Editing a minibinder against an HTH hxlR-type domain-containing protein

The target was an HTH hxlR-type domain-containing protein.

Target sequence: MPAWVEGKLYFYADSPPRRLMELFSGKWSTMVLHALYHWPDERARTGELQRSLQGISKKMLFQTLKELELRGLIIRHVYDVIPPKVDYRLTPLGRTFAEPIEQMYQWGLENQAALDEMETCYQAASS

Starting minibinder sequence: MKIKDMSRKEKRRYARYFIEEFMSFIFNGGDGDEDIVLVLSEEQARSLSRPFFLLFKILYADEVDLDFEELFEDDD

This is the structural model for those sequences.
Amino acid sequence: MPAWVEGKLYFYADSPPRRLMELFSGKWSTMVLHALYHWPDERARTGELQRSLQGISKKMLFQTLKELELRGLIIRHVYDVIPPKVDYRLTPLGRTFAEPIEQMYQWGLENQAALDEMETCYQAASS
Amino acid sequence: MKIKDMSRKEKRRYARYFIEEFMSFIFNGGDGDEDIVLVLSEEQARSLSRPFFLLFKILYADEVDLDFEELFEDDD
């Protein structure tokens, strides 16, 4: 359980809330889930995901896919065809997590000025 | 103490602080420091809180029956 200390709530390492927060701290994890959420049948091949997620390296995409698969959020399917095909799709749990990501995306579209202001402050502090 | 053993008031407080901490974690680079300030109106902050409330409900669906709107009630 988290602990209240001086009116603040703390999440201990390896607690479910902290592990969820760390999933969302990965640049590509939420983007892969969001891309699959919008793909037909919530399935996409590795190359389709890489092209959709501009800037992701092949190594980073495979690492992200492996992490999401180990957490049960996506499933890898290998088709028994020639040449072999592989795709990834959301599990029911993965879809459940993708829904709040979609709401955050929509919020970002509706509140771009706030995001622009945050970026301006960050760049000024980094100069 | 498990969340199911909390009073409804304590559950609302926990949900509000979960949302605040998760937002801070996302916007401040993953360690919860608040070095980066996102200035939001009350309406923007409320609307941004909804997806984080959904994440809270995902973790605690069997233990919590809160409504989103009650998160904005006074504790007293």
């Amino acid at each position: 359980m988290p602990a209240w200390v001086e009116g603040k709530l703390y999440f201990y390492a390896d607690s479910p809330p902290r592990r969820l927060m760390e999933l969302f701290s990965g640049k590509w994890s939420t983007m892969v889930l969001h891309a699959l959420y919008h793909w037909p049948d919530e399935r996409a091949r590795t190359g389709e995901l890489q092209r959709s997620l501009q800037g992701i390296s092949k190594k980073m995409l495979f690492q992200t896919l492996k992490e999401l698969e180990l957490r049960g959020l996506i499933i890898r399917h290998v088709y028994d065809v020639i040449p072999p095909k592989v795709d990834y799709r959301l599990t029911p749990l993965g879809r459940t997590f993708a829904e709040p990501i979609e709401q955050m995306y929509q919020w970002g579209l509706e509140n771009q000025a706030a995001l622009d202001e945050m970026e301006t402050c960050y760049q000024a502090a980094s100069s | 103490m498990k969340i199911k053993d909390m009073s409804r008031k304590e559950k609302r407080r926990y949900a509000r602080y979960f949302i605040e901490e998760f937002m801070s974690f996302i916007f401040n680079g993953g360690d919860g420091d608040e070095d980066i300030v996102l200035v939001l109106s009350e309406e923007q902050a409320r609307s941004l809180s909804r997806p984080f409330f959904l994440l809270f409900k995902i973790l605690y669906a069997d233990e919590v029956d809160l409504d989103f709107e009650e998160l904005f009630e006074d504790d007293d």

All structures and binding outcomes described here were predicted by computation, and none was measured in the laboratory.

The first trial made two edits to the binder, Y17A and L55F, and the variant was predicted to bind better than the starting design. In the binder's second helix, Leu55 had rested against target Leu20, Phe24, Phe97 and Pro100. Phe55 kept these partners and also reached target Met104, which suggests that the larger ring filled this hydrophobic pocket more completely. In the first helix, Tyr17 had contacted target Trp4 and Leu9, whereas Ala17 kept only Leu9. Neither edit was tested alone, so the credit could not be divided. The variant became the current lead.

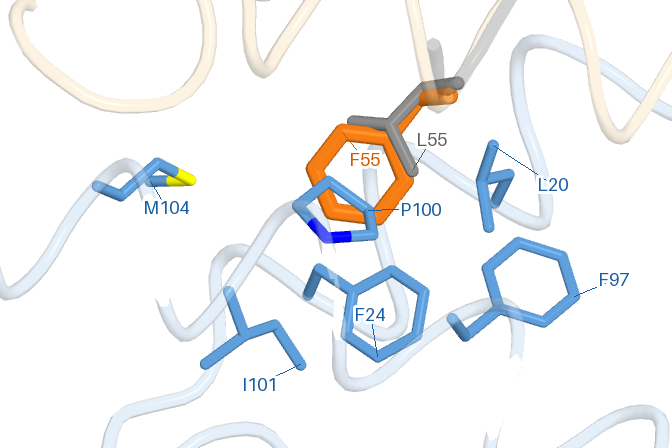
L55F among target Leu20, Phe24, Phe97, Pro100 and Met104, with the old side chain in gray, the new one in orange and target residues in blue. These views use one predicted model apiece and draw its polar contacts as dashes; the text goes by what most predictions agree on, which may be fewer bonds.

The second trial combined F18A, E21Q and F27L, and it ranked worse than the current lead. Binder Phe18 had lain against target Phe11, Pro17 and Met21, binder Glu21 had shared Phe11 and Met21, and binder Phe27 had grazed target Met118. The variant could not be placed reliably on the target, so its contacts were unknown. Removing the Phe18 ring from a nonpolar patch was a plausible cause.

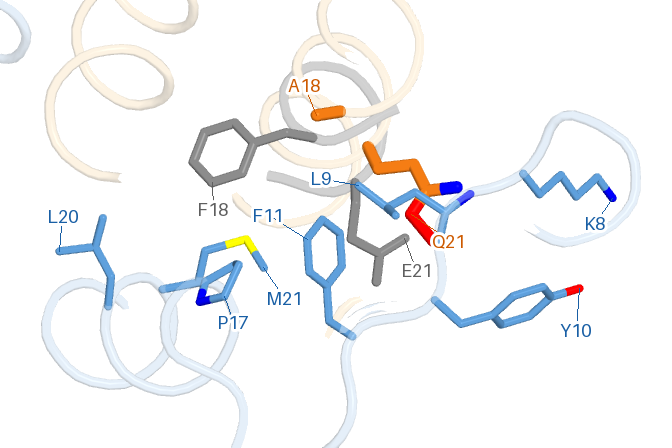
E21Q and F18A beside target Leu9, Phe11, Pro17, Leu20 and Met21.

With the single edit Q44D in the third trial, the modelled interaction got weaker. Gln44, in the binder's second helix, had formed a backbone hydrogen bond with target Trp107 and another hydrogen bond with target Asn111. Asp44 made neither and only brushed those residues and target Ala114. Aspartate is shorter than glutamine and its charged side chain cannot donate a hydrogen bond, so both reach and chemistry may have suited the site less well.

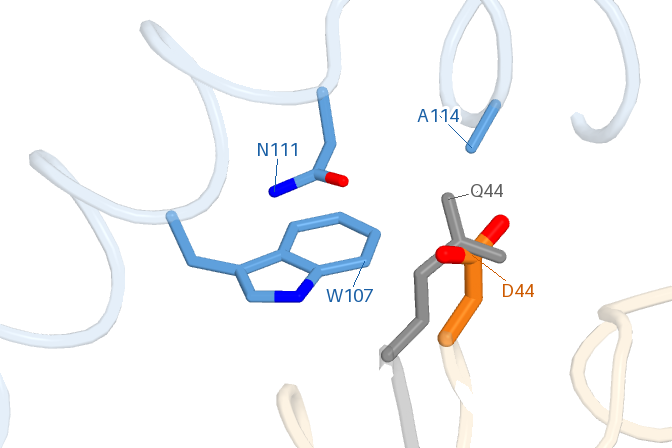
Q44D near target Trp107, Asn111 and Ala114.

The fourth trial introduced R13H, E21L, R50Y and F55V, giving a variant predicted to bind far worse. In the current lead, Arg13 lay against target Trp4 and hydrogen-bonded to the backbone of target Gly7, while binder Arg50 made only slight contact with target Gln103. No dependable arrangement emerged for the variant. Valine probably left much of the pocket around binder position 55 empty, although the other edits could also have contributed.

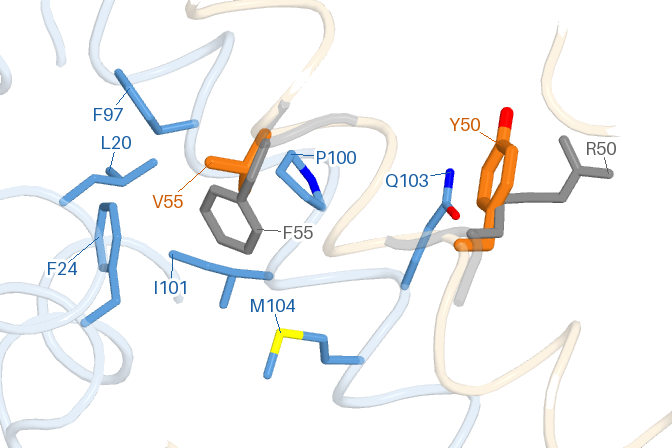
F55V and R50Y laid onto the earlier design's pose, with target Leu20, Phe24, Phe97, Pro100, Gln103 and Met104.

E34V, the only edit in the fifth trial, ranked better and was carried forward. Neither glutamate nor valine at this binder loop position held a steady contact with the target. Further along the loop, binder Leu40 took over from Leu38 in contacting target Met118. Removing a negative charge may have let the loop settle differently, but the contacts did not explain the gain.

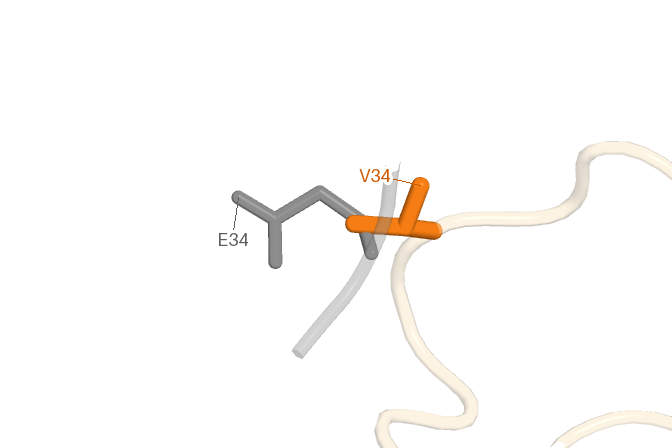
E34V, with no target residue close enough to be drawn.

The sixth trial, F25Y, left the modelled interaction essentially unchanged, and the current lead was kept. Both rings extended from the binder's first helix to target Arg18, Met21, Glu22 and Ser25. This partly polar surface apparently accepted the added hydroxyl without rewarding it. Elsewhere, binder Leu59 lost its contact with target Leu20.

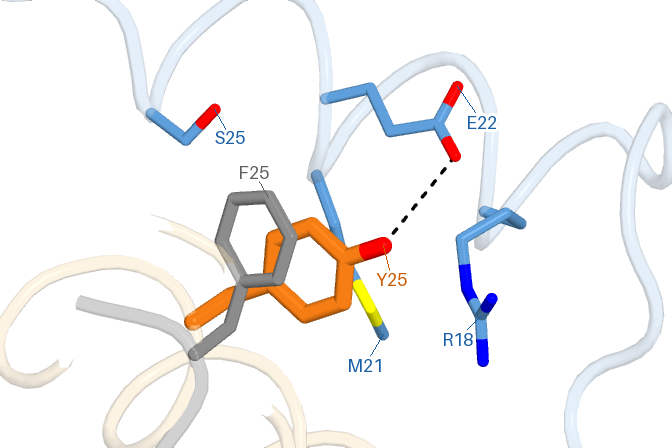
F25Y beside target Arg18, Met21, Glu22 and Ser25.

In the seventh trial, F52W was predicted to bind far worse. Phe52, in the binder's second helix, had sat against target Met104, and with tryptophan there the binder had no well-defined place on the target. Because the edit stood alone, the loss could be assigned to this position. Both side chains are aromatic, so the likely difficulty was fitting the larger indole into a space suited to a phenyl ring.

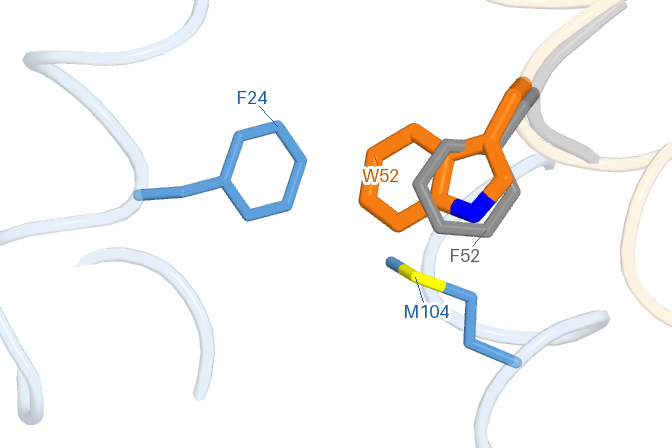
F52W near target Phe24 and Met104.

The eighth trial brought together R13E, S47T, F52Y and L59R, and it ranked far worse. Every edited residue had been in contact with the target. Besides the contacts of binder Arg13 and Phe52, binder Ser47 had hydrogen-bonded to target Trp107, and binder Leu59 had covered target Pro16, Pro17 and Leu20. The new complex was too uncertain to interpret. Placing a charged arginine on that nonpolar patch may have been costly, as may reversing the charge at binder position 13 or enlarging the side chain at 52.

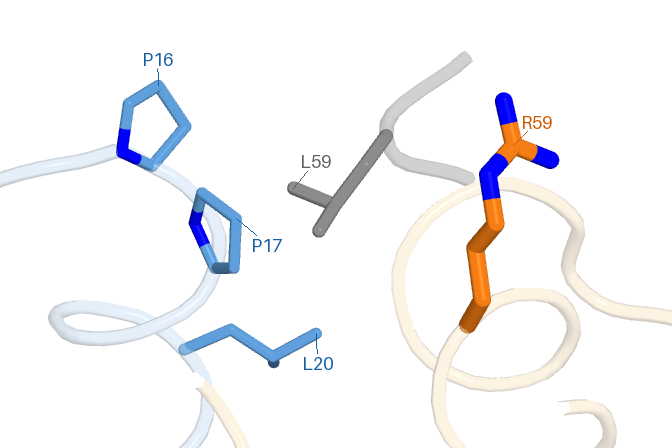
L59R laid onto the earlier design's pose, with target Pro16, Pro17 and Leu20.

F18V, R50E, L54I and F55H made up the ninth trial, and the modelled interaction got far weaker. Binder Leu54 had leaned on target Pro100, beside the pocket occupied by binder Phe55. With no reliable placement for the variant, the cause could only be inferred. Histidine is smaller and more polar than phenylalanine and probably suited that pocket poorly, while valine at binder position 18 removed another interface ring.

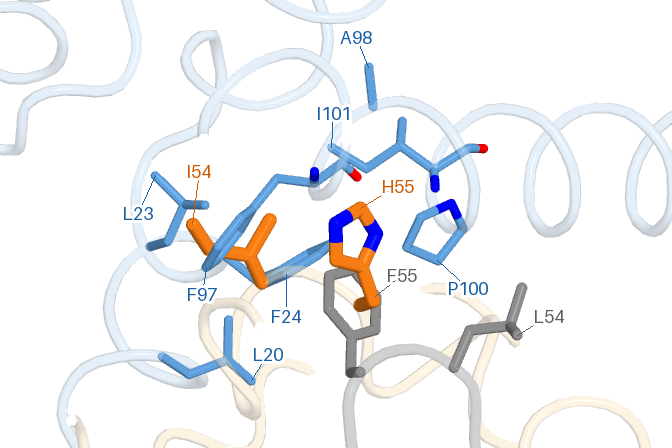
F55H and L54I laid onto the earlier design's pose, with target Leu20, Phe24, Phe97, Pro100 and Ile101.

The tenth trial, with K2Q, F18Q and R50A, ranked far worse and yielded no trustworthy binding geometry. In the current lead, Lys2 had no lasting target contact and Arg50 only skimmed target Gln103. Binder Phe18 was much more closely engaged, with target Phe11, Pro17 and Met21. Exchanging its ring for a polar amide was therefore the likeliest cause, consistent with the losses that accompanied alanine and valine, though none of these edits was isolated.

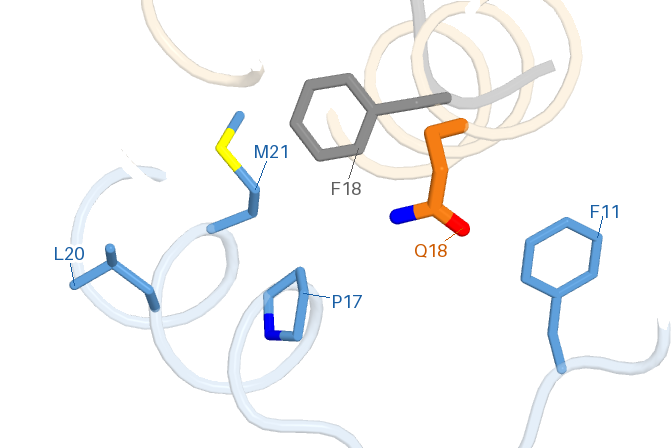
F18Q beside target Phe11, Pro17, Leu20 and Met21.

The eleventh trial joined F25Y with I36T and V37L. This variant was predicted to bind better and became the current lead. In the binder's loop, Ile36 had contacted only target Met118, whereas Thr36 also reached target Cys121 and Tyr122. Binder Leu37 lightly touched Met118, where Val37 had made no steady contact, and binder Val34 gained a contact with target Ala125. Binder Tyr25 lay on target Met21, Glu22 and Ser25 but lacked the earlier contact with Arg18. Since F25Y alone had been neutral, the gain probably involved the loop edits and a closer fit along this target helix.

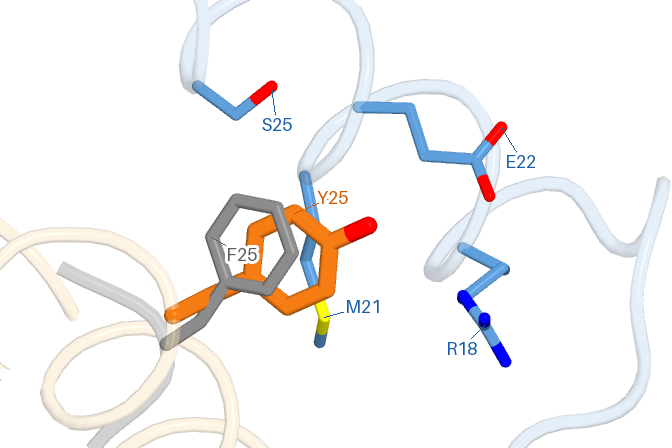
F25Y with target Arg18, Met21, Glu22 and Ser25.

After K2Y, I26T, L37V and I58L in the twelfth trial, the modelled interaction was far weaker. Binder Ile58 had spanned target Thr96, Phe97 and Pro100, but the differently branched Leu58 missed Pro100. Binder Thr26 lost the light contacts of Ile26 with target Phe24 and Ser25. Binder positions 2 and 37 kept their marginal contacts, yet the loop's hold changed: binder Val34 left target Ala125, and binder Thr36 left target Met118 and Cys121. New contacts from binder Leu38 to target Met118 and from binder Leu54 to target Gln103 apparently did not offset these scattered losses.

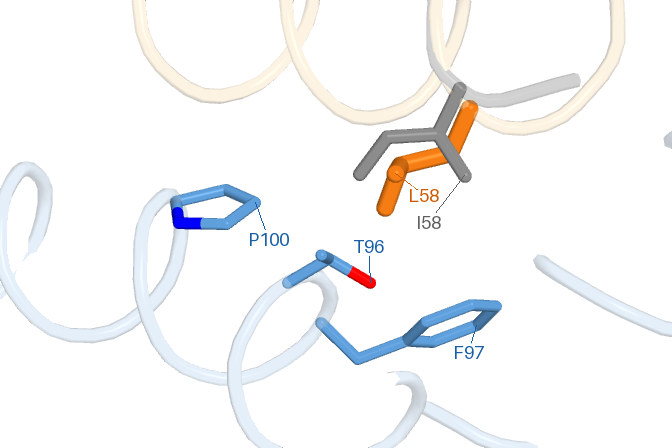
I58L beside target Thr96, Phe97 and Pro100.

The thirteenth trial carried E21D, F22K, L37I and F55H, and the variant was predicted to bind far worse. Binder Phe22 had pressed against target Leu20, Met21 and Phe24, sharing Leu20 and Phe24 with binder Phe55, so the two binder helices converged on one hydrophobic surface. The variant's position on the target was unresolved. Putting a charged lysine and a polar histidine into this cluster probably disrupted the centre of the interface.

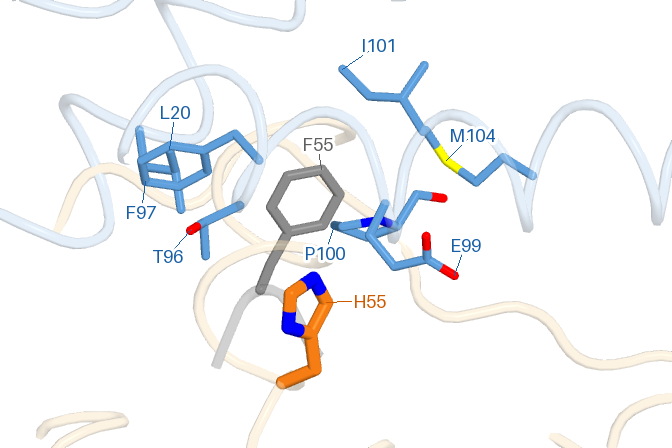
F55H laid onto the earlier design's pose, with target Leu20, Phe97, Pro100, Ile101 and Met104.

E21R, I26V, G30P and D74E, in the fourteenth trial, ranked better, and all four entered the current lead. Binder Arg21 contacted target Phe11 and Met21 just as Glu21 had, suggesting that these contacts relied on the side chain's aliphatic stem more than its charge. Binder Val26 settled against target Phe24, which Ile26 had only grazed. The loop edits at binder positions 30 and 74 had no steady target contact before or after, although proline may have stiffened its loop. Binder Leu59 also gained target Pro16, while binder Phe55 lost target Met104. No one edit could be credited.

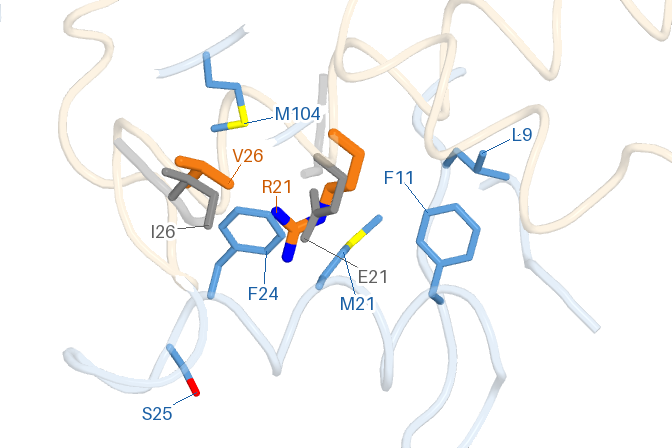
E21R and I26V with target Leu9, Phe11, Met21, Phe24 and Ser25.

The fifteenth trial made the single edit L54E, which ranked about the same and was not kept. Binder Glu54 lay against target Pro100 as leucine had, and binder Phe55 regained target Met104. Tolerance of a charge suggested that position 54 sat at the rim of the interface, where a carboxylate could remain in water.

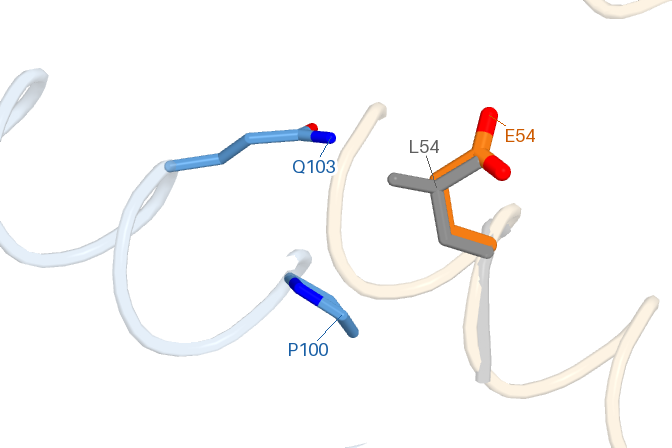
L54E near target Pro100 and Gln103.

In the sixteenth trial, D33E, A45Y and L54E made no appreciable difference to predicted binding, and the current lead stayed. Binder Glu54 again preserved the contact with target Pro100, and binder positions 33 and 45 had no consistent target partner with either side chain. A new contact between binder Val39 and target Cys121 brought no evident benefit.

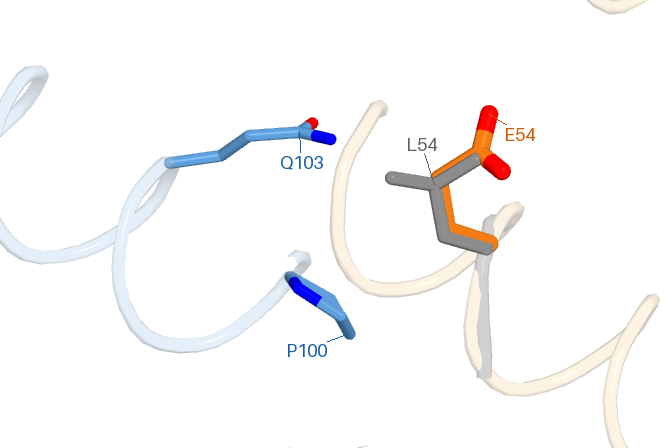
L54E with target Pro100 and Gln103.

The seventeenth trial paired K2R with A61G and ranked about level with the current lead, so neither edit was adopted. Binder Arg2 just reached target Met1, where Lys2 had made no steady contact, and binder position 61 remained unengaged. Both were loop positions that seemed peripheral to recognition.

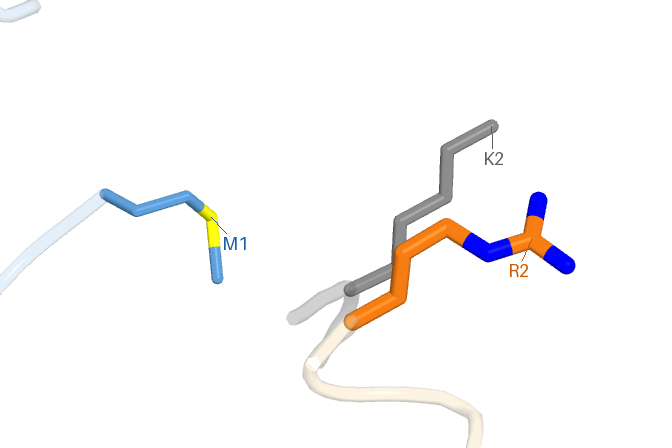
K2R near target Met1.

The best design overall came from the fourteenth trial and carried Y17A, E21R, F25Y, I26V, G30P, E34V, I36T, V37L, L55F and D74E. It ranked far better than the starting design, and its interface was predicted with confidence.

Final minibinder sequence: MKIKDMSRKEKRRYARAFIERFMSYVFNGPDGDVDTLLVLSEEQARSLSRPFFLFFKILYADEVDLDFEELFEEDD

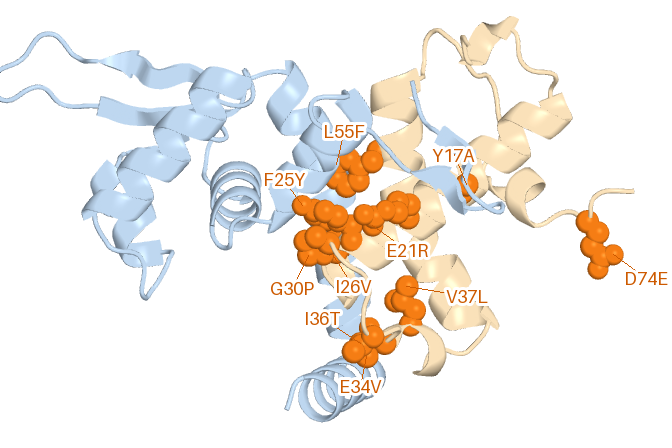
The whole final complex, with the target in pale blue, the binder in pale orange and the side chains that differ from the start as orange spheres.

Against this target, the predictions favored a hydrophobic face built from both binder helices. Phenylalanines at binder positions 18, 22, 52 and 55 covered target Phe11, Leu20, Met21, Phe24, Phe97, Pro100 and Met104, flanked by binder Val26, Ile58 and Leu59. Binder Gln44 and Ser47 supplied hydrogen bonds around target Trp107 and Asn111, and a binder loop bearing Val34, Thr36 and Leu37 suited the target helix from Met118 to Ala125. There was latitude at binder position 25 for either phenylalanine or tyrosine, at 17 for alanine, at 21 for arginine or glutamate, and at 54 for glutamate. The clearest things to avoid, each shown by a single edit, were tryptophan at 52 and aspartate at 44. Smaller or more polar residues at 18 and 55, and positive charges at 22 and 59, also appeared disfavored, although that evidence came only from combined edits.